The target is the CRISPR type III-B/RAMP module-associated protein Cmr5 from Pyrobaculum sp.

Target sequence: MMRSRSLDLAVRCVEALKAVFGDQPDVLEGFRSRAREAAAQLYYSGLPYAATYMAAKASKEREKGGGWVSGSALMEQALREADLKALFERWRREEAVKDTAYELYGACIMRALRELASLDATDFLALVDKLNSPETQAVAGATVSEFAEWLKRLAEAAVP

Starting minibinder: SKRPFPADDADLYAGLKPGETYYEYLERHYEDVQEVLEQGGYSEEIEEILRAMLADLAELIAAAA

In silico complex, binder last:
């Protein structure tokens, strides 16, 4: 029985991050940077822009094995998968994560939208369309911002 | 200007509930960390972080009283 769902999810995010990427200081540092930046981005630019921006940054070209990794496809995986540790393990195996960690941070935001804001979209474009609704922004913005504040605090404490 | 837990106004604005004071905000966060820590089941590293956060919040609450 957990009173604060925002803190619980933020702890699960950091736990999954440390369990899977704890041996990669550059990835941890990137995650901390994303967490530090997100409160201002959510406040000044709003949730639809922030979600789209993270997906776009996650989808920057990847040349490992000649493959391309779509950031929106990764966000859709996060919308569908509640087990962040398993998701991060898969992404590590697939080499889908850059040191900038937009993939990992974006996944945490996708879980917050699903679990805390109760948005049921699992298609990324459908999600963004819902987020552009003013009533959805009002309801989801405060909840996701509280989560982002906890995640920022935890990332600052957990990453040297 | 005495809000060390939220780093800036954007964090506080986004985190405050309607009508909630900064003191009430701090107490709510303290209770949240306390509940999560009491549930347990996290790694030793995470629990240590949560205990440090709880101590920080306690100091801020005392200073705000």

Every structure and outcome here is a computed prediction, untested by experiment.

## Candidate 1

Problem: What does G15L/Q39K do, with one change in a binder loop and one in its first helix?

Solution: The modelled interface improves greatly. G15 hardly reaches the target's E149, whereas leucine supplies a side chain that rests against it and S145. K39 keeps glutamine's contact with the target's M2 and adds a salt bridge to its D8. Either change could account for the gain, and both enter the working design.

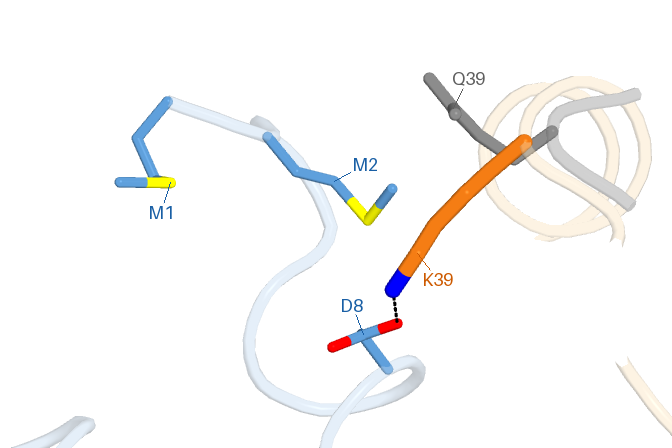
Q39K near the target's M1, M2 and D8, with the old side chain gray, the new one orange and target residues blue. Each close-up shows one of several predicted models, with close polar atoms joined by dashes; the description keeps to bonds found in a majority of the models.

## Candidate 2

Problem: How does F5Y fare in the binder's opening loop?

Solution: Computed binding falls sharply. F5 lies against the target's W150 and R153, but tyrosine keeps only R153. The salt bridge from binder R28 to target E146 also disappears. The added hydroxyl may suit this spot poorly, and F5 stays.

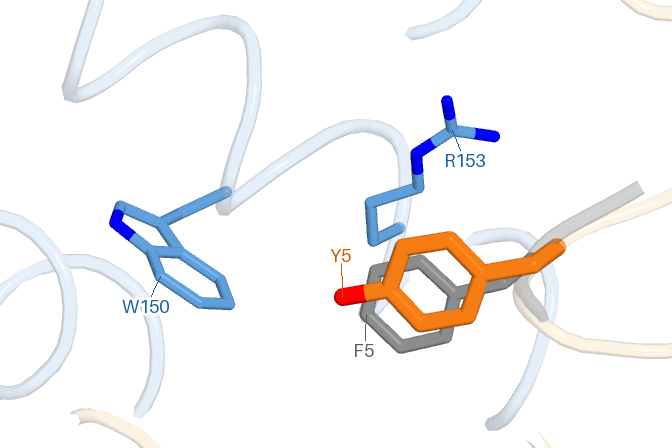
F5Y beside the target's W150 and R153, with the old binder overlaid on the new pose.

## Candidate 3

Problem: What happens with V36L/E45R, one change in each binder helix?

Solution: The pair is strongly disfavored by the calculation, which cannot place the binder reliably. V36 had touched the target's L7, and E45 had formed a salt bridge with its K18. Arginine would put like charges together, a plausible cause, though this candidate cannot separate the changes. Neither is kept.

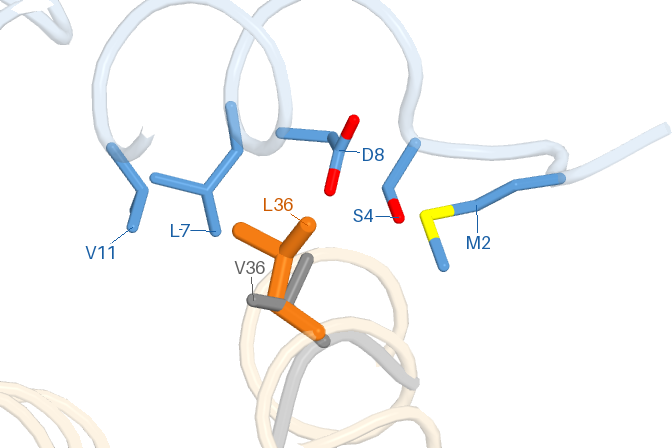
V36L overlaid on the earlier pose, near the target's M2, S4, L7, D8 and V11.

## Candidate 4

Problem: What comes of I46S, a smaller, polar residue in the binder's second helix?

Solution: It is predicted to stabilize the complex. Isoleucine leans on the target's V14 and E15. Serine gives up V14 but hydrogen bonds to E15, suggesting that a small donor suits this carboxylate better than a hydrocarbon does. S46 is carried forward.

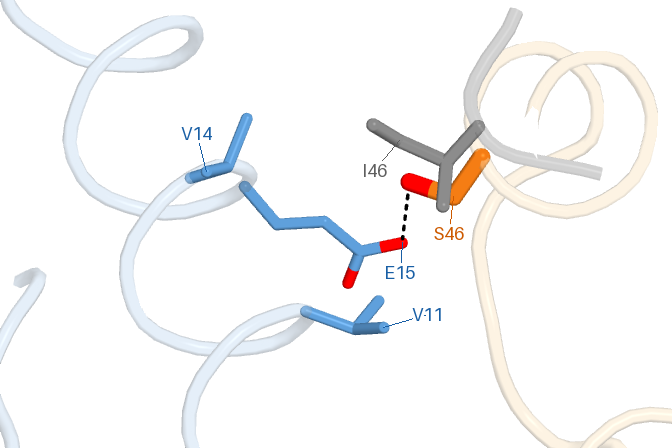
I46S with the target's V11, V14 and E15.

## Candidate 5

Problem: How does the binder respond to R28H/S46K/I49S?

Solution: Computed binding drops steeply, and no trustworthy pose emerges. R28 was only grazing the target's E146, but S46 had its hydrogen bond to the target's E15, and I49 covered its A157 and A158. Lysine may be too long and serine too small and polar for these respective spots. The cause is unresolved, and all three are dropped.

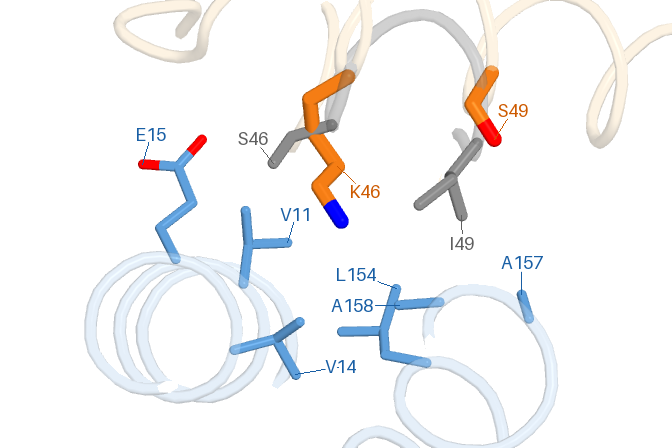
S46K/I49S overlaid on the earlier pose, near the target's V11, V14, E15, L154, A157 and A158.

## Candidate 6

Problem: What is the effect of P4S/I49Y/M53Q?

Solution: The set is predicted to be highly deleterious, leaving the binder's placement uncertain. Previously, P4's backbone hydrogen bonded to the target's R153, I49 met its A157 and A158, and M53 met its W150 and R153. A bulky tyrosine and a polar glutamine may disturb this largely nonpolar patch, although neither is tested alone. The working design stands.

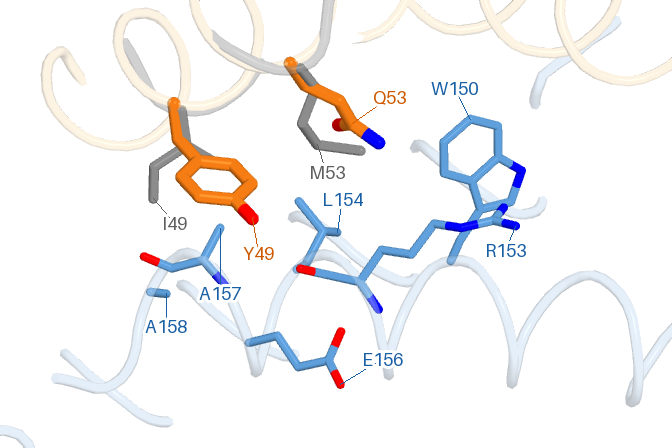
I49Y/M53Q overlaid on the earlier pose, by the target's W150, R153, L154, E156, A157 and A158.

## Candidate 7

Problem: What does rearranging the binder's charges with R3E/E31I/E35R do?

Solution: The modelled interface deteriorates. Binder position 3 has no lasting target contact either way. I31 loses the salt bridge that E31 made with the target's R3. E35 had touched the target's M2 and hydrogen bonded to its S4 and the backbone of its R3 and S4, while R35 only brushes this segment. The target's N-terminus seems to prefer acidic partners, and the changes are discarded.

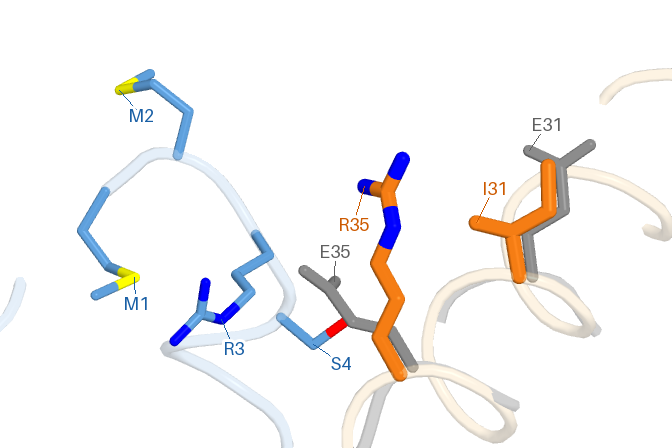
E31I/E35R next to the target's M1, M2, R3 and S4.

## Candidate 8

Problem: Where does L15F/Y42E/L50I take the design?

Solution: It is predicted to destabilize the complex severely, with no dependable pose. L15 had contacted the target's E149, and L50 its L7 and V11. Y42 had lain against the target's V11 and hydrogen bonded to its D8. Glutamate there would remove the ring and face another acid, though the other changes could also contribute. None is retained.

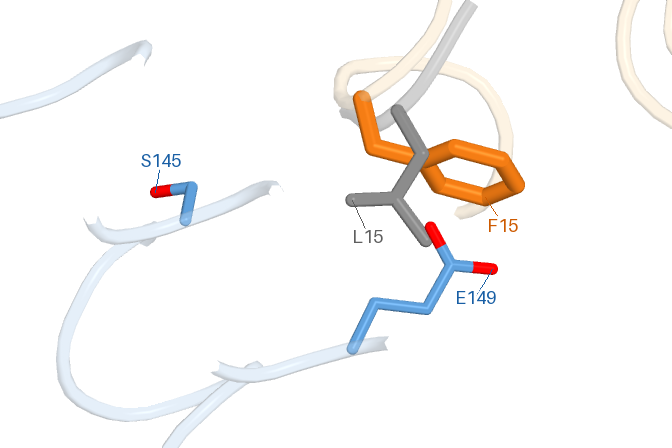
L15F overlaid on the earlier pose, beside the target's S145 and E149.

## Candidate 9

Problem: How does a larger ring in the binder's opening loop, F5W, compare?

Solution: It is predicted to be neutral. Tryptophan touches the target's W150 and R153 just as phenylalanine does. Since tyrosine lost W150, keeping that contact appears to matter more than ring size. F5 remains.

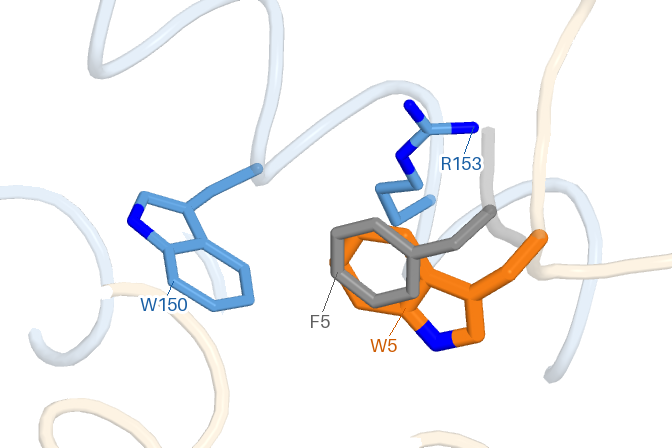
F5W against the target's W150 and R153.

## Candidate 10

Problem: What follows from D11Q/L15M in the binder's loop?

Solution: Computed binding is essentially unchanged. Q11 gives up aspartate's salt bridge to the target's K152 and only skims its A39, A40 and E149. M15 spreads leucine's contact with the target's E149 to S145 and E146. The effects may cancel, or both may be small. Neither change is adopted.

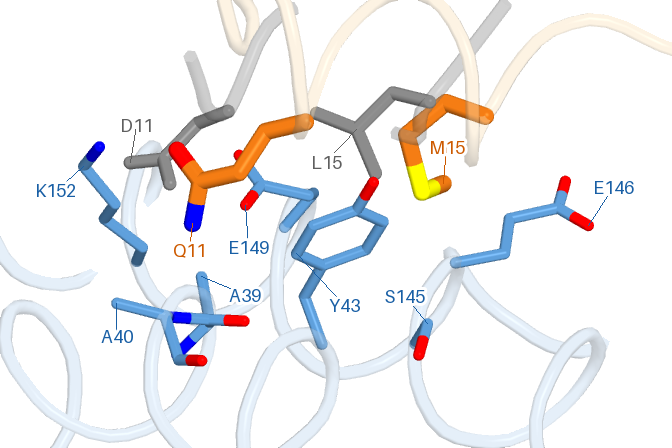
D11Q/L15M among the target's A39, A40, Y43, S145, E146, E149 and K152.

## Candidate 11

Problem: What does A7Y/S46R do to the complex?

Solution: The calculation disfavors it heavily and finds no reliable arrangement. A7 had sat at the fringe of the target's K152 and R153, while S46 hydrogen bonded to its E15. Arginine could in principle pair with E15 but, like lysine, may not fit. Crowding by Y7 is also possible, and both are dropped.

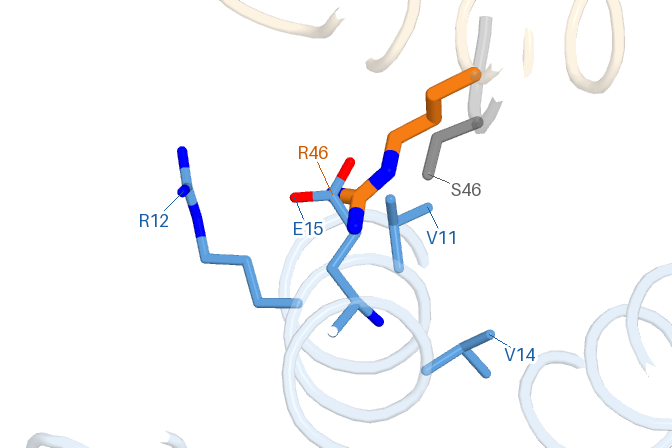
S46R overlaid on the earlier pose, near the target's V11, R12, V14 and E15.

## Candidate 12

Problem: How does H29K fare in the binder's first helix?

Solution: Computed binding goes up. Lysine preserves histidine's contact with the target's W150 and adds a salt bridge to its E149. A hydrocarbon stem ending in a positive charge seems well matched to an aromatic ring bordered by acids. K29 joins the working design.

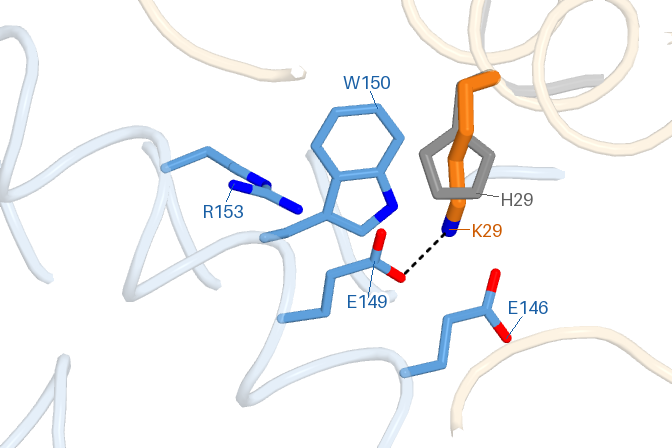
H29K with the target's E146, E149, W150 and R153.

## Candidate 13

Problem: What results from P4V/P6T/S43T, all in binder loops?

Solution: The combination is favored by the calculation. V4, like proline, has only marginal contact, near the target's A157. P6 hardly met the target's R153, whereas T6 hydrogen bonds to it through the backbone. T43 retains serine's backbone and side-chain hydrogen bonds to the target's E15 and fits more closely against it. No single change can be credited, and all three go forward.

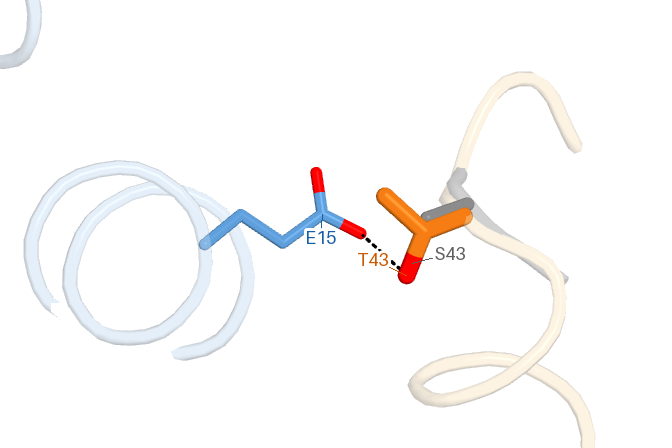
S43T beside the target's E15.

## Candidate 14

Problem: Does shortening a binder acid with E31D matter?

Solution: The change is predicted to make little difference. Aspartate loses the salt bridge to the target's R3 and only just reaches R3 and S4. That bridge therefore looks dispensable, which hints that E35R mattered more than E31I in candidate 7. E31 stays.

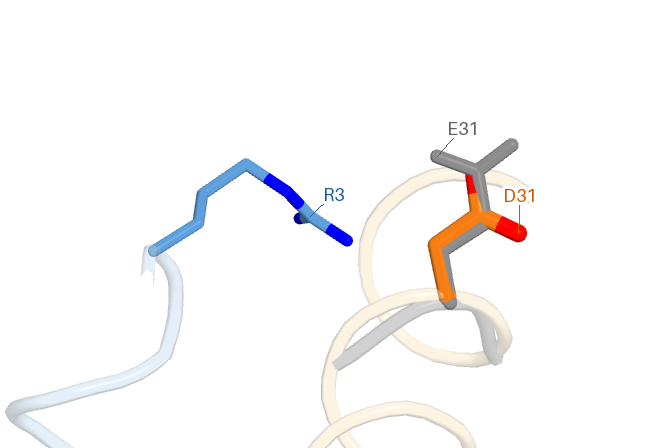
E31D near the target's R3.

## Candidate 15

Problem: What does E45R do by itself?

Solution: The modelled interface deteriorates badly. The salt bridge to the target's K18 is gone and the binder shifts, bringing R45 against the target's E146 and taking binder M53 off the target's W150. The glutamate probably helps hold the second helix in position, and its reversal could alone explain candidate 3. E45 is kept.

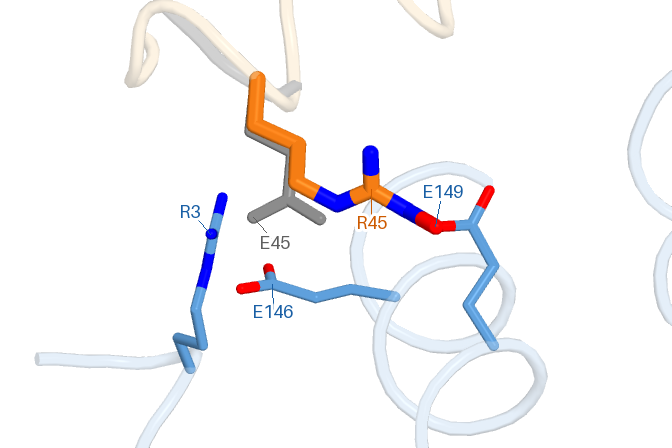
E45R with the target's R3, E146 and E149, the old binder overlaid on the new pose.

## Candidate 16

Problem: How does V36L behave when paired as K2R/V36L?

Solution: Computed binding holds about level. Neither residue at binder position 2 engages the target consistently. L36 extends valine's contact with the target's L7 to M2 and D8, while binder L50 loses the target's V11. Leucine appears tolerated, again pointing to E45R in candidate 3. The working design is unchanged.

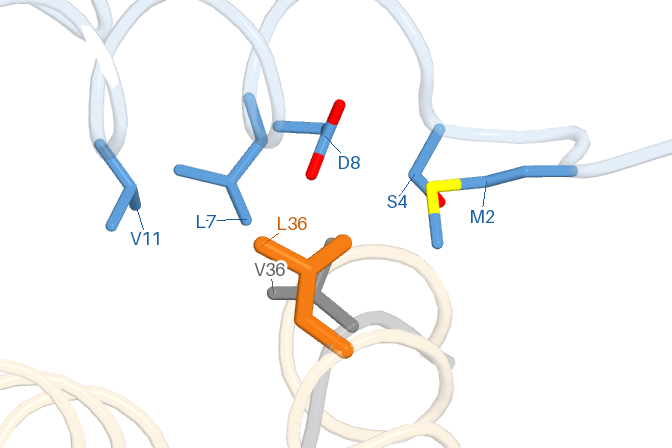
V36L among the target's M2, S4, L7, D8 and V11.

## Candidate 17

Problem: What is the outcome of F5E/E45F?

Solution: It is predicted to be strongly deleterious, and the binder has no well-defined pose. The pair removes both the ring that met the target's W150 and R153 and the acid that paired with its K18. Earlier single changes show that both positions are sensitive, so either loss might suffice. Neither change is kept.

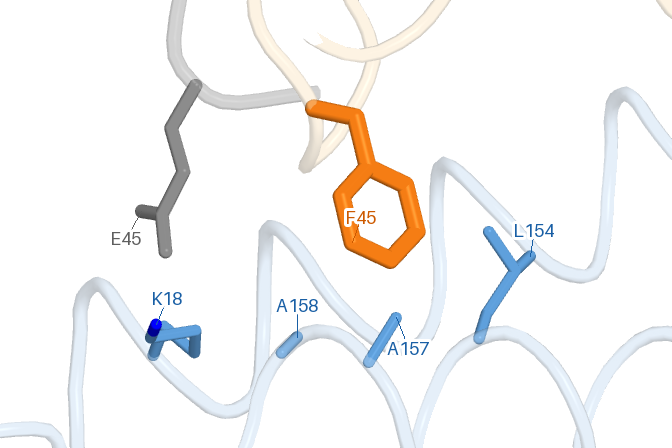
E45F overlaid on the earlier pose, near the target's K18, L154, A157 and A158.

## The final design

The best design is candidate 13, which carries P4V/P6T/G15L/H29K/Q39K/S43T/I46S. Its interface is confidently modelled, and its predicted binding is far better than that of the starting design.

Final sequence: SKRVFTADDADLYALLKPGETYYEYLERKYEDVQEVLEKGGYTEESEEILRAMLADLAELIAAAA

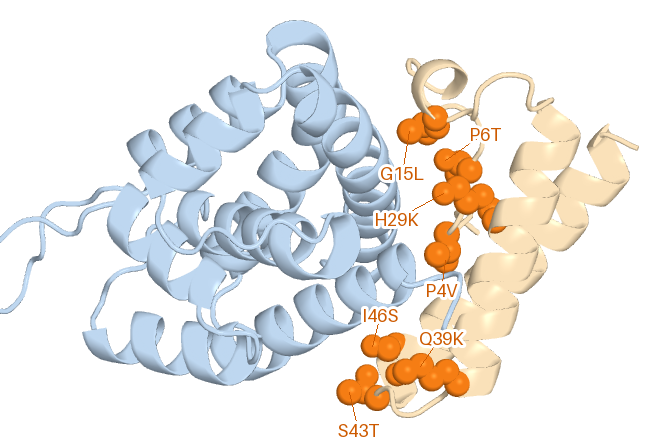
The final complex, with the target pale blue, the binder pale orange and side chains that differ from the start as orange spheres.

## What this target wants

The predictions favor a largely nonpolar center. Binder F5, V33 and M53 gather around the target's W150, V36 and L50 meet its L7, and I49 covers its A157 and A158. Position 5 suits phenylalanine or tryptophan, and position 36 accepts valine or leucine.

Around that center, they favor complementary charges and small hydrogen-bond donors. Binder K29 pairs with the target's E146 and E149, and E45 with its K18, while S46 and T43 bond to its E15. These choices are supported by single changes at 29, 45 and 46. Evidence from combined changes also favors L15 against the target's E149, T6 by its R153, K39 and Y42 at its D8, and E35 along its N-terminus.

The clearest things to avoid are tyrosine at binder position 5 and arginine at 45. Long basic residues at 46, arginine at 35, an acid at 5 or 42, and polar replacements at 49 or 53 are also suspect, although each is disfavored only alongside other changes.